# Tuning a minibinder against human brain fatty acid-binding protein

The starting design is a 79-residue helical minibinder that lays its first two helices against human brain fatty acid-binding protein.

Target sequence: VEAFCATWKLTNSQNFDEYMKALGVGFATRQVGNVTKPTVIISQEGDKVVIRTLSTFKNTEISFQLGEEFDETTADDRNCKSVVSLDGDKLVHIQKWDGKETNFVREIKDGKMVMTLTFGDVVAVRHYEKA

Starting binder: QEEVKELIRLFKRLIREKLEEARRGEGFSKEEFRELLEDFESIFKRLEFLAKDTGAKDDETKRDYEEAKKLLEELKRYQ

Predicted complex (target, then binder):
Amino acid sequence: VEAFCATWKLTNSQNFDEYMKALGVGFATRQVGNVTKPTVIISQEGDKVVIRTLSTFKNTEISFQLGEEFDETTADDRNCKSVVSLDGDKLVHIQKWDGKETNFVREIKDGKMVMTLTFGDVVAVRHYEKA
Amino acid sequence: QEEVKELIRLFKRLIREKLEEARRGEGFSKEEFRELLEDFESIFKRLEFLAKDTGAKDDETKRDYEEAKKLLEELKRYQ
């Protein structure tokens, strides 16, 4: 997980509006999501991994042990049972709620973090660079 | 501060666009419209808090916020 531990700044986003729409995020909230460029801080703190997402509008933080299910309340107010694990070089985050599932796959490519978000047929890609 | 001011200006524009759609009789189910209004209200409460927290209190920002609020009240009349 060490490769992911850094301060990351969003630099590019593709299809994120459609991803949010598929999740049921309201129009006004999606407009905030479309224009904000969050800073994501990934760190290890003891035997836990912490991911902090910081923006002008809203901050979130999750803390977990890899491979262990935890309760997550998302920025869009879903109450999920979530698992974050390593699959080879990829950091895979699965969220389950109300019989539904979405996932985020983070990977390091050329020193940049590429996050792929999938919900059903909808795929979004967000690119981050070290701050 | 500046990002909060830009968000306020953005939402003034977005509410105006939705108001024009409503005036043209463009369809919203009653449920969709209610959800839209609730979403706007939630955002505005957050923006008011952020403006105070960051000190974004200049006259232009206050004017933009009040204008956006008036537009939202007008939009609510189409419920």
């Amino acid at each position: 997980v060490e490769a992911f531990c850094a301060t990351w700044k969003l630099t590019n986003s593709q299809n994120f509006d459609e991803y949010m729409k598929a999740l049921g995020v309201g129009f006004a909230t999606r407009q905030v999501g479309n224009v904000t460029k969050p800073t994501v801080i990934i760190s290890q703190e003891g035997d836990k991994v912490v991911i902090r997402t910081l923006s002008t509008f809203k901050n979130t933080e999750i803390s977990f042990q890899l491979g262990e299910e935890f309760d997550e309340t998302t920025a869009d107010d879903r109450n999920c049972k979530s698992v974050v694990s390593l699959d080879g070089d990829k950091l895979v985050h699965i969220q389950k709620w109300d019989g539904k599932e979405t996932n985020f796959v983070r990977e390091i490519k050329d020193g940049k973090m590429v996050m792929t978000l999938t919900f059903g047929d909808v795929v979004a890609v967000r690119h981050y660079e070290k701050a | 501060q500046e990002e909060v001011k830009e968000l306020i200006r953005l939402f003034k524009r977005l509410i105006r666009e939705k108001l024009e759609e409503a005036r043209r009789g463009e369809g919203f189910s009653k449920e969709e419209f209610r959800e839209l209004l609730e979403d706007f209200e939630s955002i505005f409460k957050r923006l008011e808090f952020l403006a105070k927290d960051t000190g974004a209190k200049d006259d232009e920002t206050k004017r933009d916020y009040e204008e956006a609020k008036k537009l939202l009240e007008e939009l609510k009349r189409y419920q």

The site combines a helical stretch of the target, from Phe27 to Val35, with a loop carrying Thr56 and Phe57. From binder helix 1, Leu10, Phe11, Leu14 and Lys18 lie along the helical stretch, while Glu3 hydrogen-bonds to target Thr56.

From helix 2, Leu36 and Phe40 meet target Phe27, and Ile43, Arg46 and Leu50 gather around target Phe57. Binder Asp39 hydrogen-bonds to the backbone of target Phe27, Ala28 and Thr29, and to the Thr29 side chain.

Each candidate adds mutations to the best design so far and is compared with it. All structures and effects on binding are computed, not measured.

## L37I/E41D/A51I

What do L37I/E41D/A51I, all in helix 2, achieve? The candidate ranks about level with the starting design, which stays. None of these positions has a lasting contact with the target before or after, which probably explains the tie.

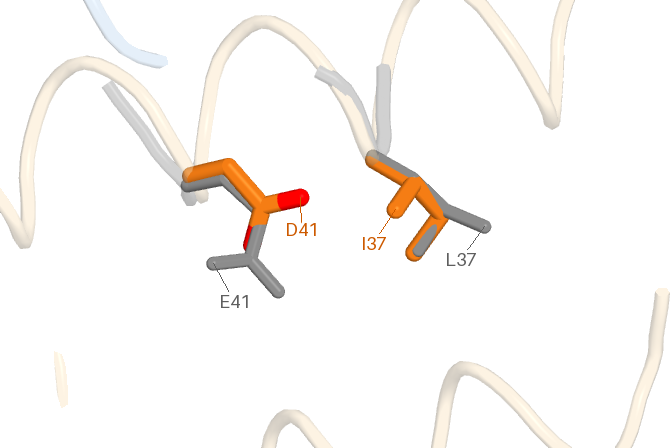
L37I and E41D, with old side chains gray and new ones orange; target residues, blue in close-ups, are too distant to appear. The close-ups each come from a single predicted structure, whose polar contacts are dashed; only those that persist from model to model count as bonds in the text.

## I8V/K69I

How does the binder take I8V/K69I? It ranks lower, and both mutations are dropped. Neither position engages the target in either form, and a new contact between binder Phe11 and target Gln31 does not explain the loss. An effect on the binder's own fold is possible.

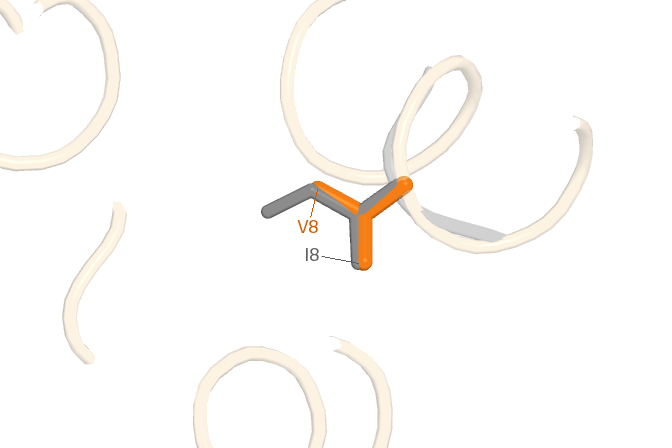
I8V, with no target residue near enough to draw.

## V4I/F11M

What happens with V4I/F11M in helix 1? This candidate ranks higher and becomes the best design so far. Binder Val4 only grazes target Thr56, whereas the longer isoleucine rests against it. Binder Phe11 sits against target Ala28 and Val32, which methionine merely brushes.

Elsewhere, binder Leu7, Leu10 and Leu47 gain contacts with target Val32, Gln31 and Phe57, respectively. Removing a rigid ring may let the helices settle closer, but neither mutation can be credited alone.

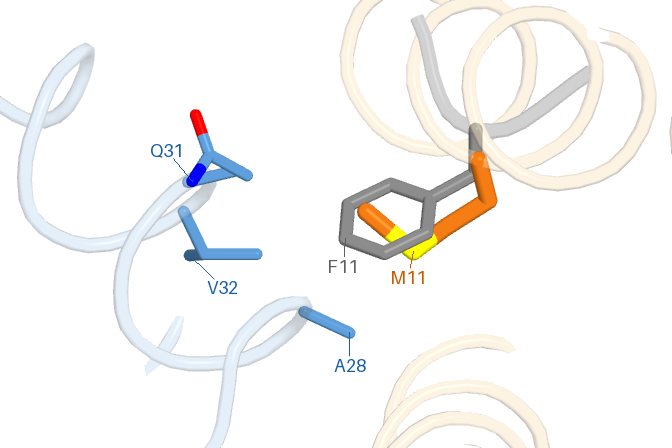
F11M beside target Ala28, Gln31 and Val32.

## M11I/D39M

Where does M11I/D39M land? It ranks far lower and is discarded. Binder Ile11 retains just a faint touch on target Val32. Met39 loses the aspartate's hydrogen bonds to target residues 27 to 29 and lies against target Thr56, with the binder in a different pose.

Backbone NH groups are exposed at the start of a helix, where a carboxylate suits them well. Methionine offers no equivalent, so the binder has probably lost an anchor.

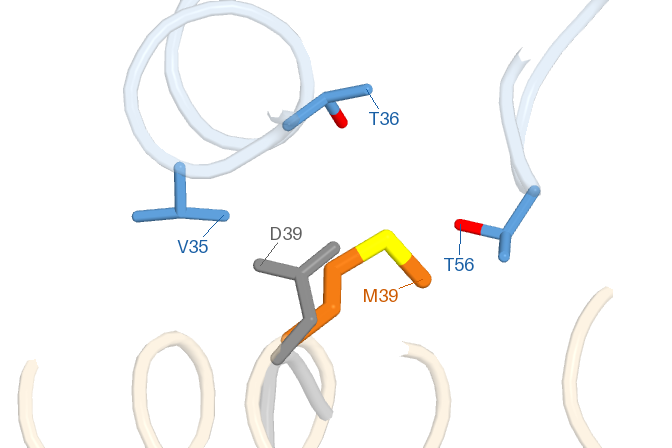
D39M with target Val35, Thr36 and Thr56, the old binder overlaid on the new pose.

## S29T/E41D

Does S29T/E41D make a difference? The ranking hardly moves, and neither mutation is kept. Both are conservative swaps, in a binder loop and helix 2, and neither the old nor the new side chains hold a contact with the target.

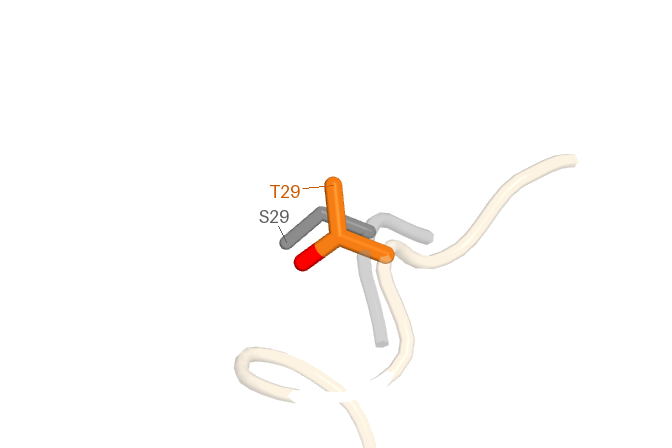
S29T, with no target residue within drawing range.

## L10Y/D39Q

What comes of L10Y/D39Q? The result ranks far lower, so the best design so far stands. The pose changes, and binder position 10 moves from target Gln31 and Val35 to Ala28 and Val32. Binder Gln39 leaves the start of the target helix, touching target Val35 and Phe57 and hydrogen-bonding to Thr56.

Glutamine is polar, but neutral and longer than aspartate. Polarity alone seems insufficient here, although the bulky tyrosine may share the blame.

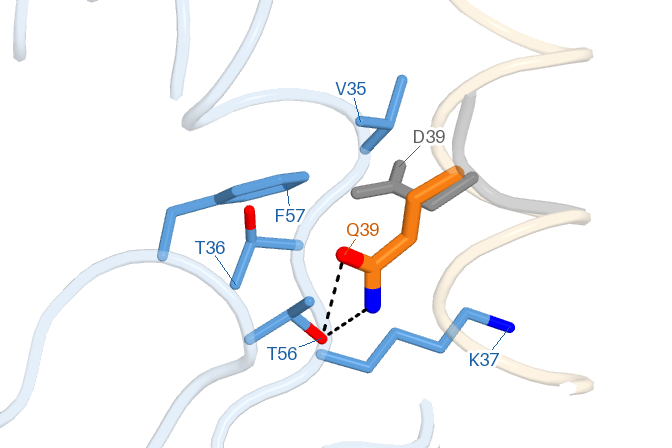
D39Q with target Val35, Thr36, Lys37, Thr56 and Phe57, the old binder overlaid on the new pose.

## S29T/E35D/I43V

How does S29T/E35D/I43V fare? It ranks slightly higher, and all three mutations carry forward. Only binder position 43 is in regular contact with the target. There, isoleucine touches target Ala28, Thr29, Val32 and Phe57, and valine keeps all but Val32. The smaller branched side chain may fit more comfortably, though its effect is not isolated.

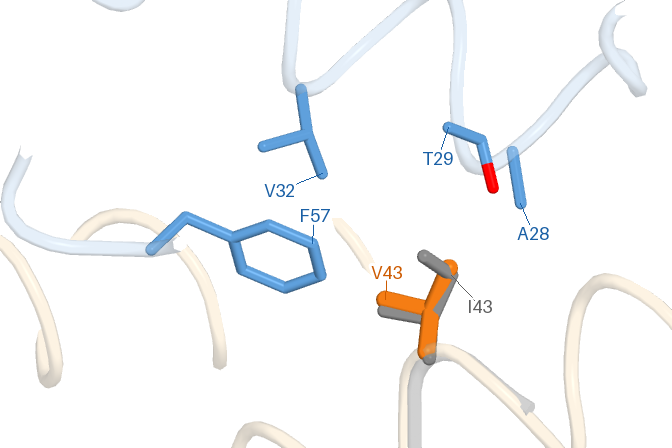
I43V among target Ala28, Thr29, Val32 and Phe57.

## L14I/V43I/K57L

What is the effect of L14I/V43I/K57L? The candidate ranks lower and is set aside. Binder Ile14 meets target Phe27 and Gln31 just as leucine does, Ile43 regains target Val32, and binder position 57 stays out of the interface. These contacts give no clear cause. Isoleucine branches nearer the backbone than leucine, which might suit helix 1 less well.

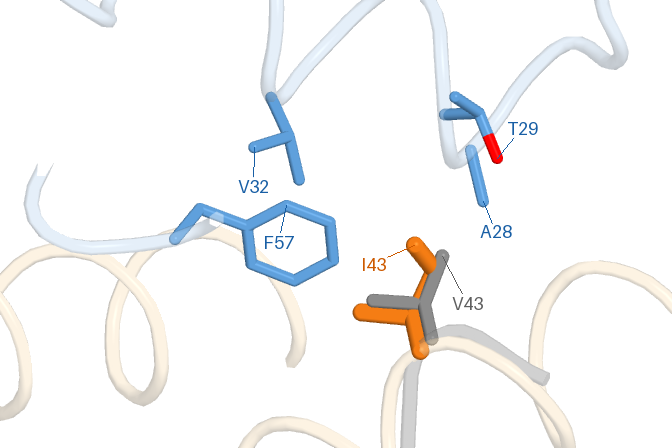
V43I beside target Ala28, Thr29, Val32 and Phe57.

## E41D/L71A

Does E41D/L71A shift the ranking? It comes out about the same, and the pair is not adopted. Both binder side chains get shorter, in helices 2 and 3, but neither has a persistent target contact to lose, and neither gains one.

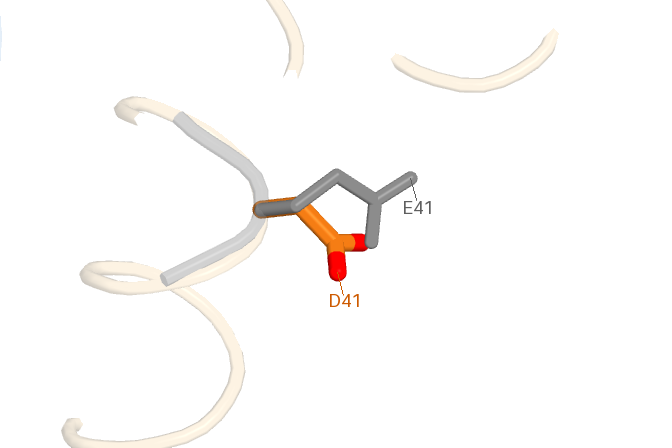
E41D, with no target residue close enough to show.

## I15T/V43I/A56L

And I15T/V43I/A56L? This one ranks roughly even with the best design so far, which remains in place. Binder positions 15 and 56 stay off the interface, while Ile43 again reaches target Val32. Binder Leu50 picks up target Thr56, but Ile4, Leu10 and Leu47 let go of target Thr56, Val35 and Phe57, respectively. The tie suggests that position 43 tolerates either isoleucine or valine.

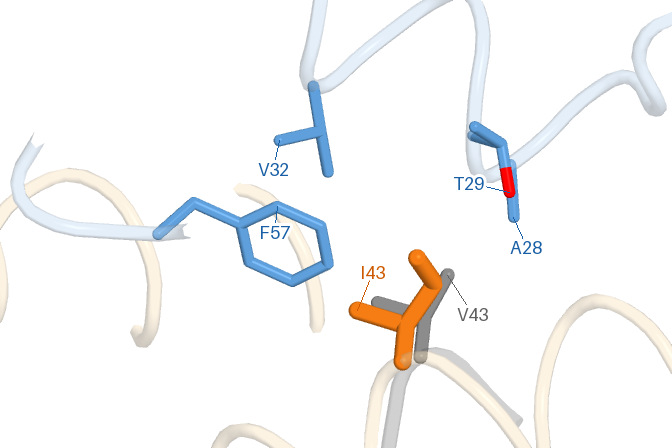
V43I with target Ala28, Thr29, Val32 and Phe57 around it.

## A51M/E60Q

What does A51M/E60Q bring? The rank is essentially unchanged, so both mutations are left behind. One adds bulk to helix 2 and the other removes a charge from helix 3, at positions that form no stable target contact either way.

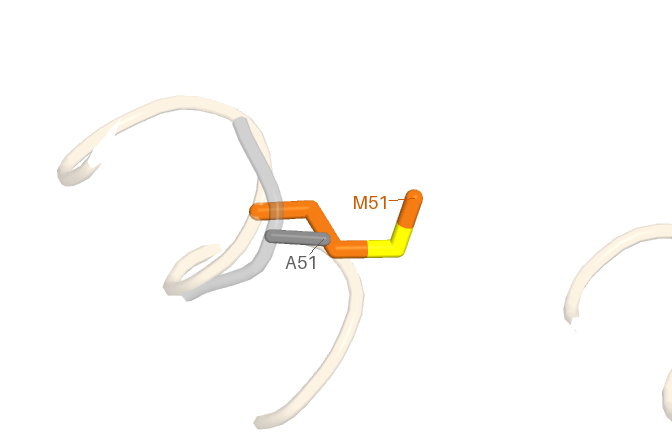
A51M, too far from the target for any of its residues to appear.

## I15V/F33L

How does I15V/F33L compare? Ranking slightly higher, it becomes the best design so far. Both mutations shrink hydrophobic binder side chains that have no regular contact with the target, before or after. The contacts do not explain the gain, which might reflect a small adjustment in how the binder's helices fit together.

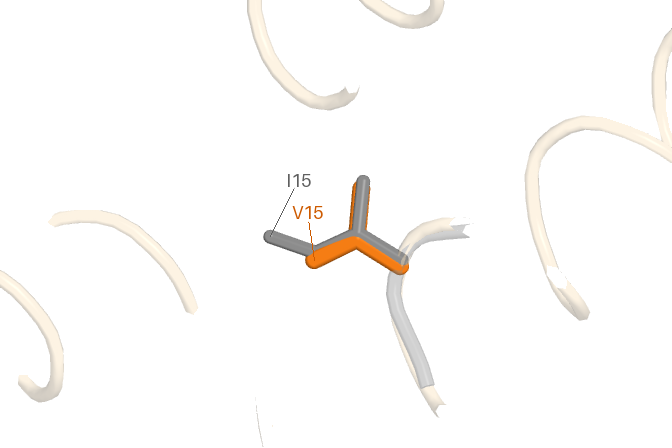
I15V, with no target residue near enough to include.

## I4Q/V43E

What follows from I4Q/V43E? The candidate ranks far lower and is rejected. Binder Gln4 still touches target Thr56. Glu43 keeps valine's neighbors, target Ala28, Thr29 and Phe57, and even adds a hydrogen bond to Thr29.

However, binder Arg46 loses its bond to the backbone of target Phe57 and comes against target Lys58, another positive charge. Binder Leu50 also parts from that phenylalanine. A plausible reading is that a carboxylate in this largely nonpolar spot costs more than its hydrogen bond repays, though I4Q may contribute.

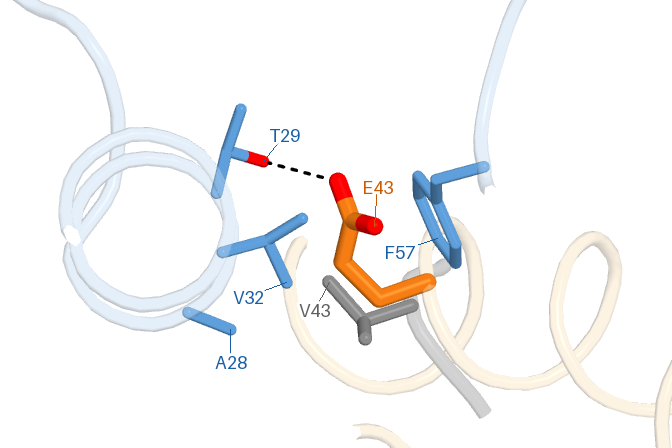
V43E among target Ala28, Thr29, Val32 and Phe57.

## F49Y/A68G

Where does F49Y/A68G leave the design? It ranks slightly higher, and both mutations are kept. Tyrosine adds a hydroxyl to binder helix 2, and glycine removes a methyl from helix 3. Neither position engages the target in either version, so the contacts leave this small gain unexplained.

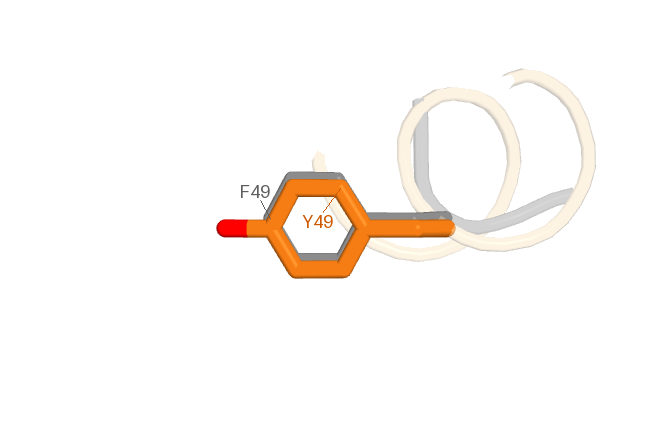
F49Y, with no target residue in drawing range.

## E3N/D39L

How does E3N/D39L turn out? It ranks far lower and goes no further. The binder can no longer be placed reliably on the target, so its new contacts are unknown. Before the change, binder Glu3 hydrogen-bonds to target Thr56 and Asp39 holds the start of the target helix. Leucine is close to aspartate in shape, but its side chain cannot accept hydrogen bonds. That is the likeliest cause, although E3N is not tested separately.

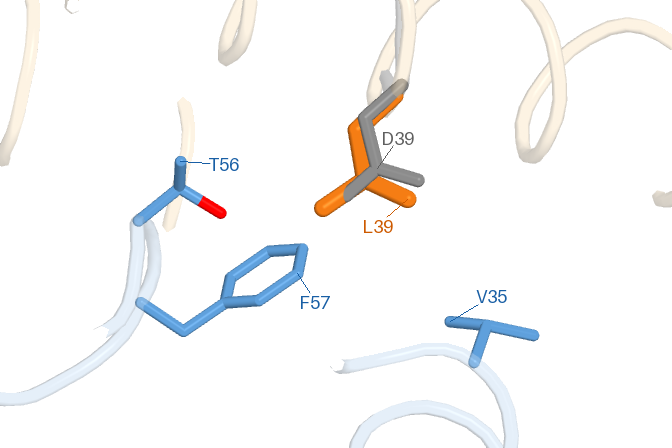
D39L with target Val35, Thr56 and Phe57, the old binder overlaid on the new pose.

## L7I/R46E

What about L7I/R46E? The pair ranks lower and is not retained. Binder position 7 keeps target Val32 but loses Phe57. Binder Glu46 still touches target Phe57, without arginine's hydrogen bond to its backbone. Elsewhere, binder Leu10 gains target Gln31 and Val43 loses target Thr29.

Arginine can donate a hydrogen bond to a backbone carbonyl and glutamate normally cannot, so both mutations may loosen the hold on the target loop.

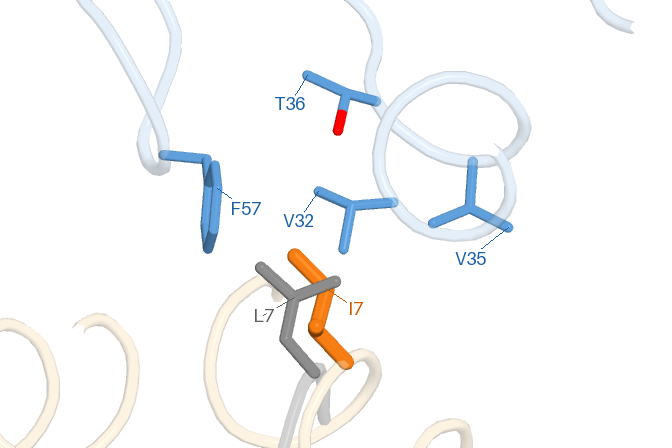
L7I near target Val32, Val35, Thr36 and Phe57.

## E3H/R46W

How do the aromatic side chains of E3H/R46W perform? The candidate ranks lower, leaving the best design so far unchanged. Binder His3 lies against target Val35 and Thr56, and Trp46 against target Phe57 and Lys58, but both positions lose their hydrogen bonds. Binder Ile4, Leu10 and Val43 also slip off target Thr56, Val35 and Thr29, respectively. The rings' added contacts apparently cannot make up for these losses.

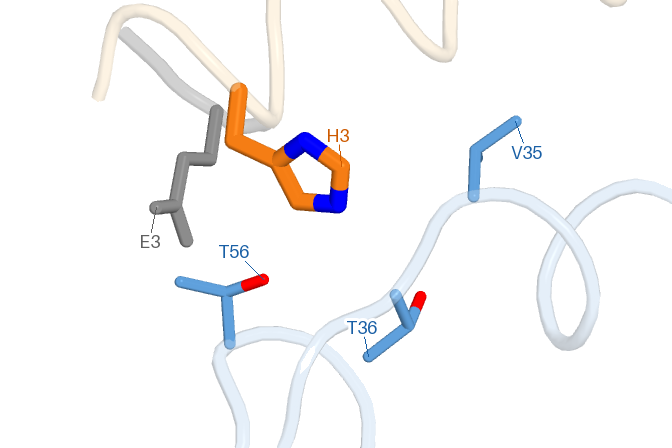
E3H near target Val35, Thr36 and Thr56.

## The final design and what the target wants

The best design overall is the candidate that adds F49Y/A68G. It carries V4I/F11M/I15V/S29T/F33L/E35D/I43V/F49Y/A68G, ranks far higher than the start, and has a confidently predicted interface.

Final binder: QEEIKELIRLMKRLVREKLEEARRGEGFTKEELRDLLEDFESVFKRLEYLAKDTGAKDDETKRDYEEGKKLLEELKRYQ

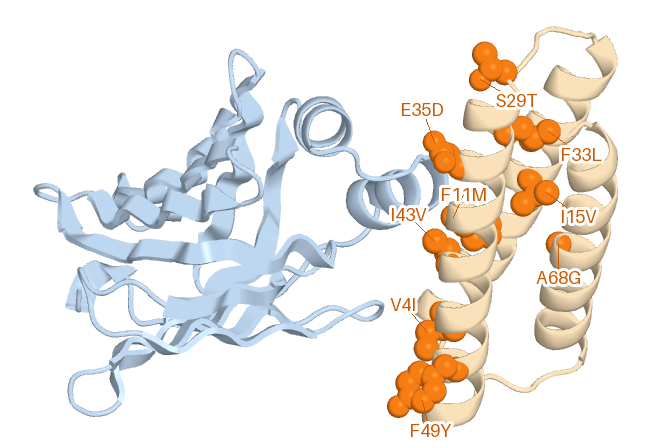
The final complex, with the target pale blue, the binder pale orange and side chains that differ from the start as orange spheres.

Above all, the predictions favor aspartate at binder position 39, bonded to the backbone of target Phe27 through Thr29. Every candidate replacing it, whether with methionine, glutamine or leucine, ranks far lower and has a changed or uncertain pose, though each also carries another mutation. At the target loop, they favor binder Glu3 bonding to target Thr56 and binder Arg46 bonding to the backbone of target Phe57.

Between these polar anchors, the modelled interface is mostly hydrophobic. Binder Leu14, Lys18, Leu36 and Phe40 surround target Phe27, while binder Leu7, Val43, Leu47 and Leu50 surround target Phe57. Binder Ile4 and Leu10 cover target Thr56 and Val35. Isoleucine at position 4 and methionine at 11 are favored as a pair, and position 43 suits a compact nonpolar side chain such as valine or isoleucine.

The predictions argue against replacing binder Asp39, putting a negative charge at position 43, or trading the hydrogen bonds to the target loop for aromatic bulk. Mutations away from the interface usually change little, but I8V/K69I shows that they too can carry a predicted cost.